Antibody Fv variants against a MoaD family protein

The target was a MoaD family protein from a Nitrososphaeria archaeon.

Target sequence: MGIRVKLYSRLKEIAGKDEIILNQVPRNVGELIESISRTFGEEFRKAVYQEERLRDNLMILVNGHSIKLLKGIETPLTEDDNVSIDVIDLVEIIGGG

Starting Fv, numbered sequentially along each chain: VH: QVQLQESGPGLVAPSQSLSITCTVSGFSLTSSLINWVRQPPGKGLEWLGMIFSRGGTAYNSALKSRLSISKDNSKSQVFLKMNSLHTDDTARYYCAREVSPGGLYWGQGTTLTVSS VL: DIVLTQSPASLSASVGETVTITCRASGNADGKLAWYQQKQGKSPQLLVYSASKLADGVPSRFSGSGSGTQYSLKINSLQPEDFGSYYCQHFYPDSITFGGGTKLEIK

Predicted starting complex, target first:
Amino acid sequence: MGIRVKLYSRLKEIAGKDEIILNQVPRNVGELIESISRTFGEEFRKAVYQEERLRDNLMILVNGHSIKLLKGIETPLTEDDNVSIDVIDLVEIIGGG
Amino acid sequence: QVQLQESGPGLVAPSQSLSITCTVSGFSLTSSLINWVRQPPGKGLEWLGMIFSRGGTAYNSALKSRLSISKDNSKSQVFLKMNSLHTDDTARYYCAREVSPGGLYWGQGTTLTVSS
Amino acid sequence: DIVLTQSPASLSASVGETVTITCRASGNADGKLAWYQQKQGKSPQLLVYSASKLADGVPSRFSGSGSGTQYSLKINSLQPEDFGSYYCQHFYPDSITFGGGTKLEIK
């Protein structure tokens, strides 16, 4: 009933939990991320957004499928969907500067 | 200067519909969440719903069947509509901007009286 | 949904006293709790967010604390301008809940 969201890596650490249940179904992934980001404050917001756009280093899956292979932030959501959000932190260029 | 100004009809008969407009300035609706809250005379605060920057909405489940929130980003306006009014809907209605995690900055509110 | 129960419902105190208002959550609120002051005839004003962080411009005599299901607002050295109503608030990603309020009256 609703949307189950699992958080990984430093998003889990920032949020202090690895799972969030939304009571109402957002229309799409973009709205899901907005609702979760308001909950966990500026550190979380900075981890998922740059200049009001989602950062490229996010891995967002809807029912196991990357949104990059779906409709991106416009990917629709329905009741009982499972969403996972991970941050793939890129090290600064190794061996160069 | 951040401002929120509510405007509405003041007095409405039972069974009719309410439309309240929140006009904002000093920030963009494309990057802000707006909440609606009401307060009956002498009573506490009751959350009605919210509209996200991308236009999605969420509502108080007890009132969801009667509520509709929408906005016009270009006019800096957010709209609250409520159908099938009862005298129990008499309250001061506020729009509010989220300015910290869960924290709200409120307009002055506008009073609605539902009376025959 | 989490239900917030404020206590006391009303409170009388003298200028200079220290008062504490409590907000109990029916489940873990995870520090996602705010406090508002509402003076008669005015809009609510944010005092505290994230359980313990003071909003800009709020006097340091106000402090918030708590975790889990138990939260408090403390007002040290009560001033005449502090009377009014106080509300706690919890939030979910897609909803907001308010406590029932506490009316603070100056003796």

All structures and binding outcomes here are computational predictions, and none was measured.

The first variant, VH F52Y and R54H with VL K32Q, was strongly disfavored by the calculation. In the starting design, VH F52 lay against target E34 and S35, VH R54 hydrogen-bonded through its backbone to target R27, and VL K32 touched target T39 and F40. The variant could not be placed reliably, leaving the cause unresolved.

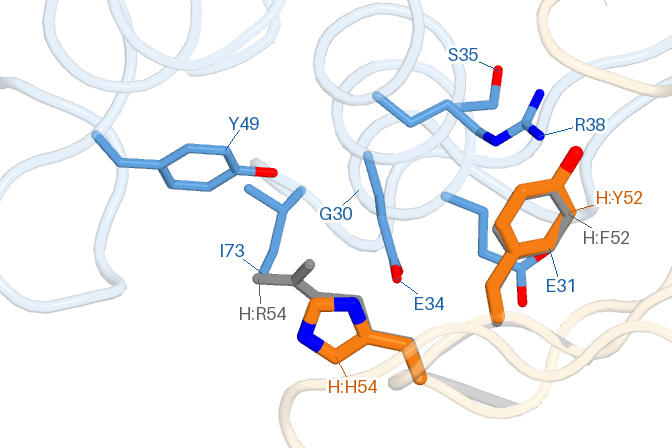
VH R54H and F52Y near target G30, E31, E34 and S35, with old side chains gray, new ones orange and target residues blue. Each close-up shows one of several predicted models, with close polar atoms joined by dashes; the description keeps to bonds found in a majority of the models.

Pairing VH S53G with E98Y was also strongly disfavored. VH S53 had hydrogen-bonded to target E34, and VH E98 had formed a salt bridge with target R38. No dependable complex emerged. Losing the charge partner of R38 may have mattered, though the substitutions were not separated.

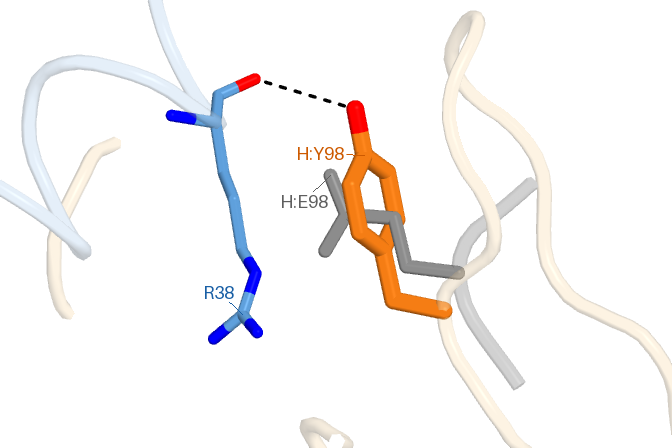
VH E98Y beside target R38.

The calculation strongly disfavored VH S31A, L33T and R54Y together. VH S31 had only grazed target E52, whereas VH L33 met target R38 and VH R54 met target R27 and G30. Without a credible binding mode, there were no new contacts to interpret.

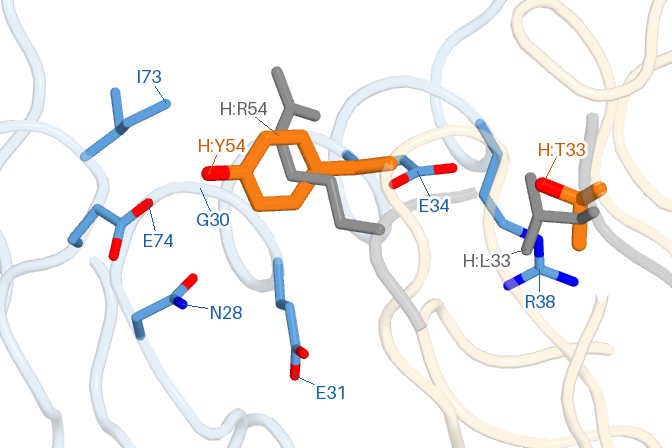
VH R54Y and L33T near target G30, E31, E34 and R38.

VH S53R left the prediction essentially unchanged, so the starting design remained the incumbent. Arginine kept the backbone hydrogen bond to target E34 and formed salt bridges with target E34 and E52. However, it approached the like-charged target R45, and VH R54 and G56 lost their contacts with target R27, G30 and E31. Gains and costs seem to have cancelled.

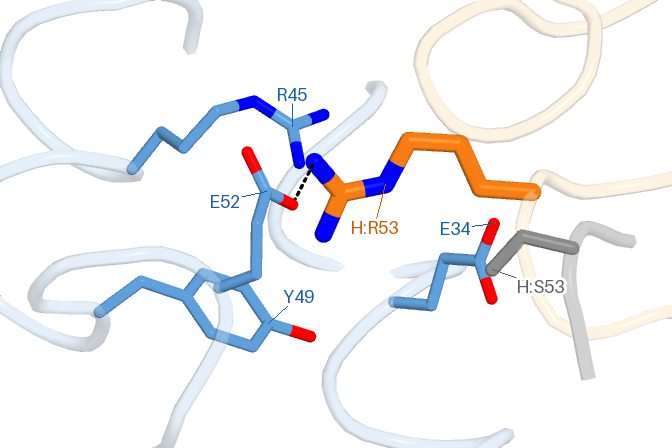
VH S53R among target E34, R45, Y49 and E52.

VH F52L was favored and became the incumbent. Leucine covered target E34 and S35, as phenylalanine had. Nearby, VH R54 left target R27 and G30 for E34 and the E52 backbone, while VL D1 gained a hydrogen bond to target N23. The smaller hydrophobic side chain may have let the loop settle differently against the helix.

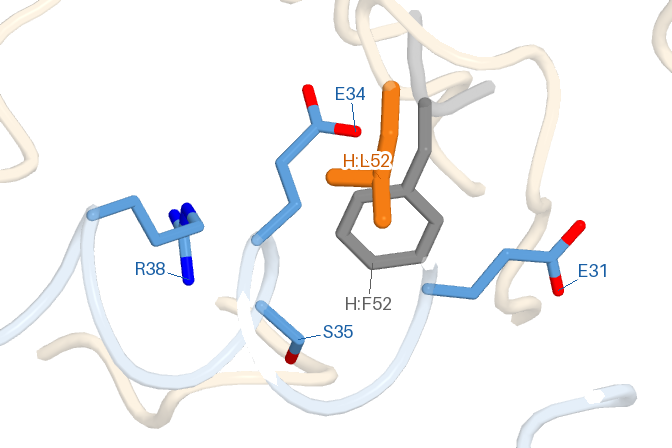
VH F52L beside target E31, E34, S35 and R38.

The combination of VL K32I and I96E was favored and carried forward. VL I32 reached target T39 as well as F40, putting a nonpolar side chain beside an aromatic ring. VL I96 had scarcely met target R38, but glutamate formed a salt bridge with it. Both changes made chemical sense, and neither could be credited alone.

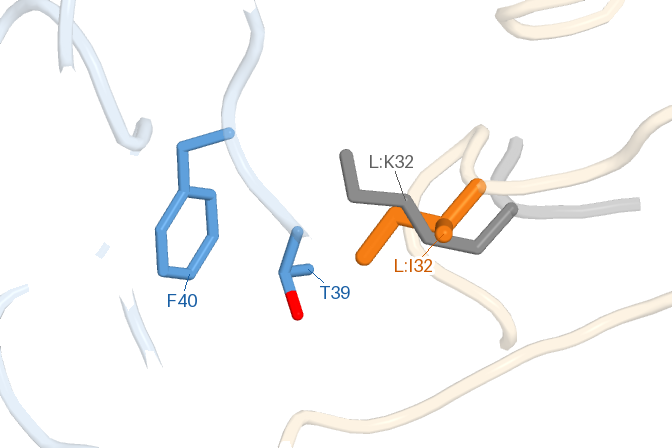
VL K32I against target T39 and F40.

VH L33Y with G56Y was strongly favored, giving a new incumbent. VH Y33 rested against target E34 and R38, which leucine had by then only brushed. VH G56 had offered a backbone hydrogen bond to target E31. Tyrosine there spread across target Q24, P26, E31 and S35 and hydrogen-bonded to the Q24 backbone. The rings probably filled space left open between the proteins.

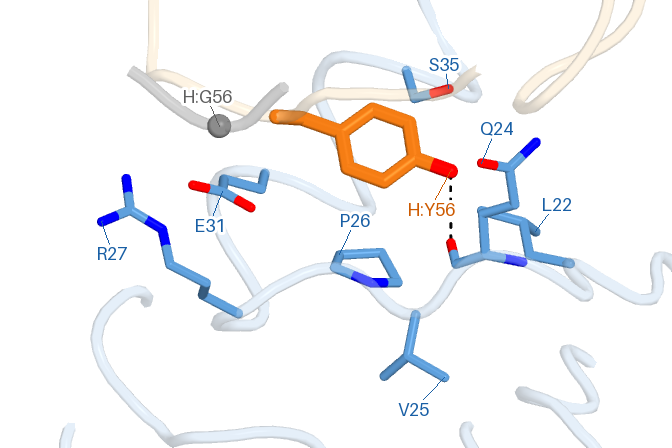
VH G56Y near target Q24, P26, E31 and S35.

Next came VH Y56L with VL F91L, which the calculation strongly disfavored. VH L56 still touched target P26 and E31 but lost S35 and Q24, including the hydrogen bond. VL L91 met target R38 and T39 just as phenylalanine had. The contacts therefore pointed toward the lost tyrosine, without isolating it.

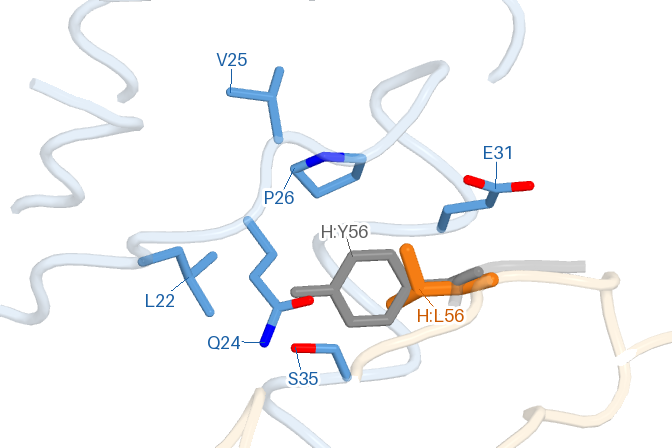
VH Y56L near target Q24, P26, E31 and S35.

On its own, VH Y33T was strongly disfavored. Tyrosine had lain against target E34 and R38, while threonine made only glancing contact with R38. This position appeared to need a side chain large enough to reach the helix, and an aromatic ring is a natural neighbor for arginine.

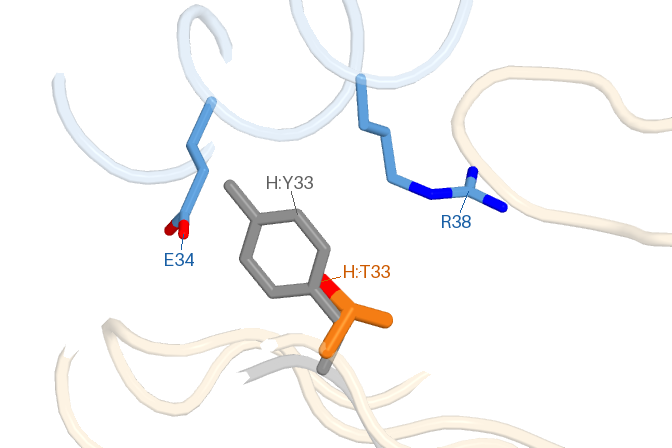
VH Y33T facing target E34 and R38.

A variant carrying VH M50Q and A58Y was strongly disfavored. VH M50 had contacted target R38, and VH A58 had sat against target Q24. The model found no reliable arrangement, so added polarity at the first site and crowding at the second remained only possible explanations.

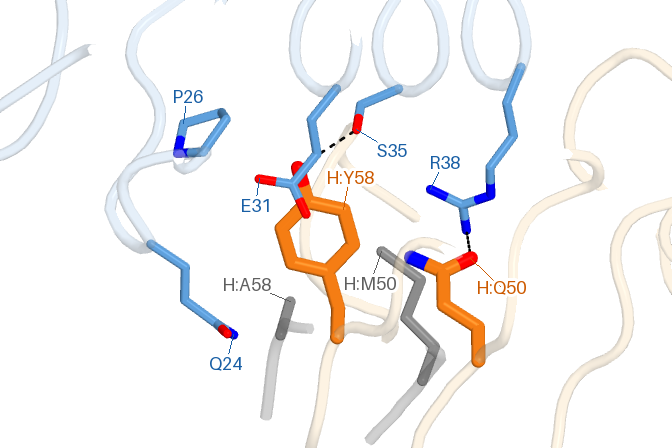
VH A58Y and M50Q near target Q24, P26 and R38.

Introducing VH Y33K and L52K was strongly disfavored. Both original residues had packed against target E34 and R38, with VH L52 also touching target S35. The resulting complex was too uncertain to read. Lysines might pair with E34, but they would also replace hydrophobic surface with positive charge beside R38.

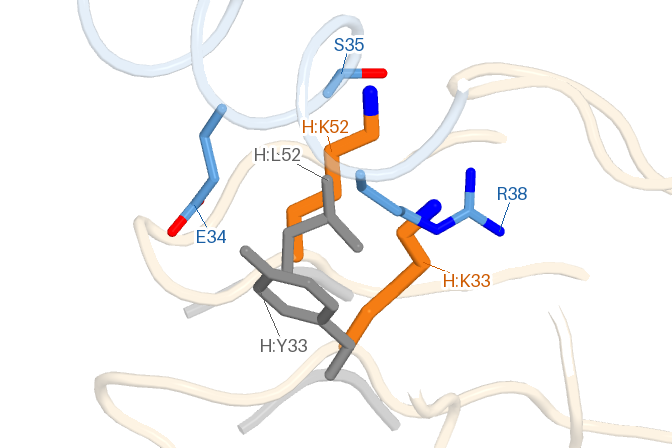
VH Y33K and L52K laid onto the earlier design's pose, near target E34, S35 and R38.

The calculation favored VH S53G with VL F91L and Y92S, and this variant became the incumbent. VH G53 bonded to target E34 through its backbone, replacing the serine's hydrogen bond. VL L91 still met target R38 and T39. VL S92 kept the backbone bond to target R38 but lost the tyrosine's bond to target K17. These contacts did not explain the gain. Still, VH S53G and VL F91L were tolerated here, which cast more suspicion on their earlier partners, VH E98Y and Y56L.

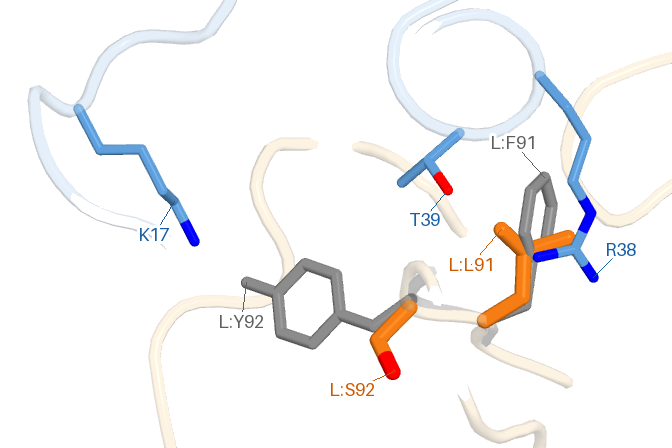
VL Y92S and F91L near target K17, R38 and T39.

VL D30L together with S92P was strongly disfavored. VL L30 still touched target K17 but could not reproduce the aspartate's salt bridge. VL P92 made backbone hydrogen bonds to target R38 and T39, while neighboring VL P93 lost its contact with target I20 and its bond to S35. The missing charge pair or a stiffer loop could have been responsible.

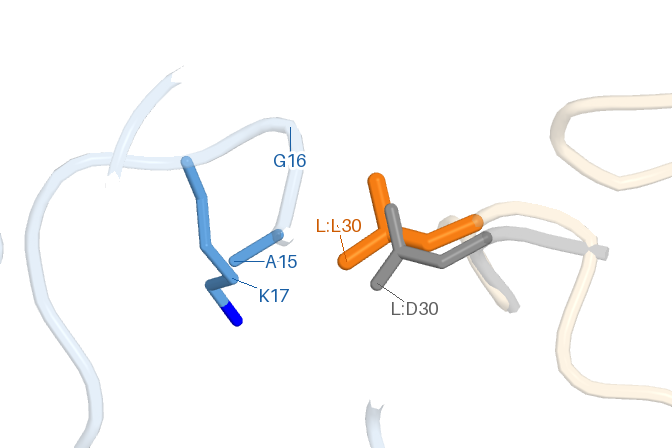
VL D30L beside target A15, G16 and K17.

The single substitution VH R54V was disfavored. Valine retained contact with target E31 and E34, including the backbone bond to E34. It gave up the arginine's salt bridge with target E74, its contact with G30 and its backbone bond to R27. Length and positive charge seemed useful on this acidic patch.

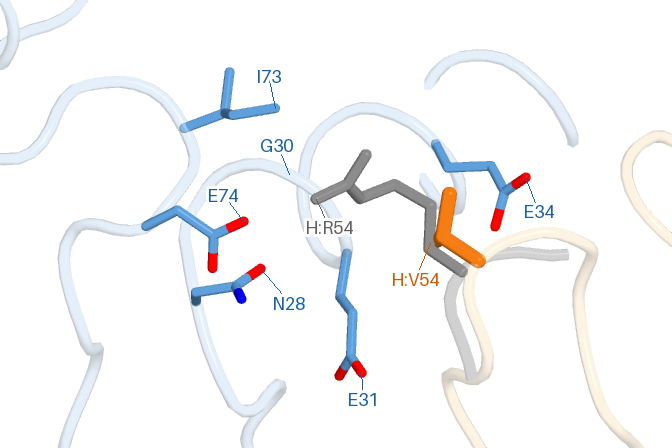
VH R54V near target G30, E31, E34 and E74.

With VH Y59N and VL D94L, the design was strongly disfavored. VH N59 lost the backbone bond to target Q24 and found no stable partner. VL L94 touched target Q24, P26 and S35 but lacked the aspartate's hydrogen bonds to target N23 and Q24. The Fv shifted on the target, suggesting that these polar contacts had helped to position it.

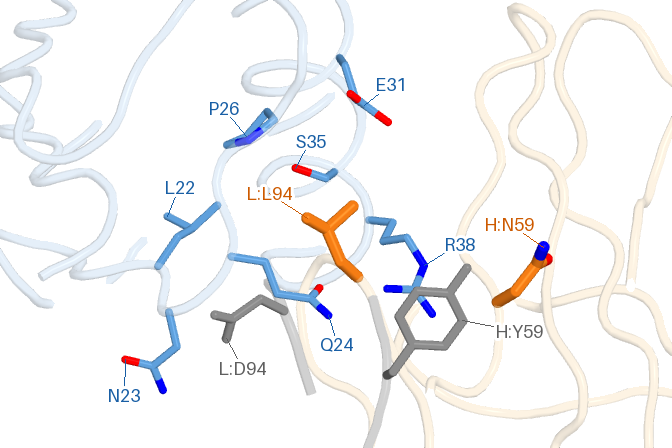
VL D94L and VH Y59N near target N23, Q24, P26 and S35.

The best design carried VH L33Y, F52L, S53G and G56Y, plus VL K32I, F91L, Y92S and I96E. It was strongly favored over the start, with a confidently predicted interface.

Final Fv: VH: QVQLQESGPGLVAPSQSLSITCTVSGFSLTSSYINWVRQPPGKGLEWLGMILGRGYTAYNSALKSRLSISKDNSKSQVFLKMNSLHTDDTARYYCAREVSPGGLYWGQGTTLTVSS VL: DIVLTQSPASLSASVGETVTITCRASGNADGILAWYQQKQGKSPQLLVYSASKLADGVPSRFSGSGSGTQYSLKINSLQPEDFGSYYCQHLSPDSETFGGGTKLEIK

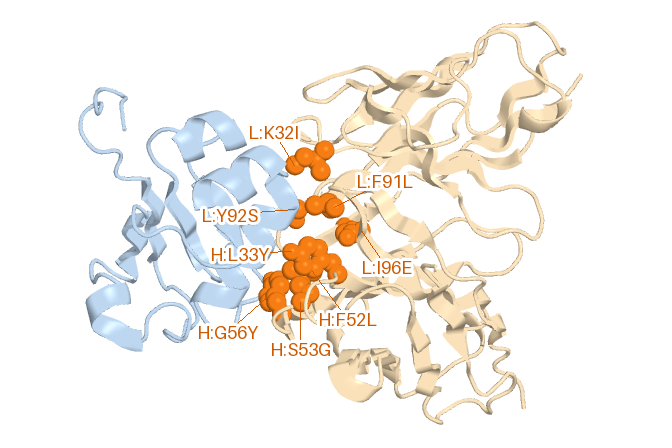
The final complex, with the target pale blue, the Fv pale orange and side chains that differ from the start as orange spheres.

The predictions favor a binder that surrounds target R38 with acidic side chains at VH 98 and VL 96, and with packing from VH Y33, M50 and L52 and VL L91. Farther along that helix, target T39 and F40 suit a nonpolar neighbor such as VL I32. The target loop around Q24 appears to want a large ring that can hydrogen-bond, as at VH Y56, together with polar anchoring from VL D94 and the backbone of VH Y59. At the edges, the favored design pairs VH R54 with target E74 and VL D30 with target K17. Small residues suffice at VH 53 and VL 92, where the backbone makes the bonds.

Single substitutions give the clearest support for leucine over phenylalanine at VH 52 and for keeping VH Y33 and R54. Evidence from combined substitutions is less direct, but the predictions also argue against shrinking VH Y56, placing lysines beside target R38, or trading charge pairs and hydrogen bonds for hydrophobic contact alone.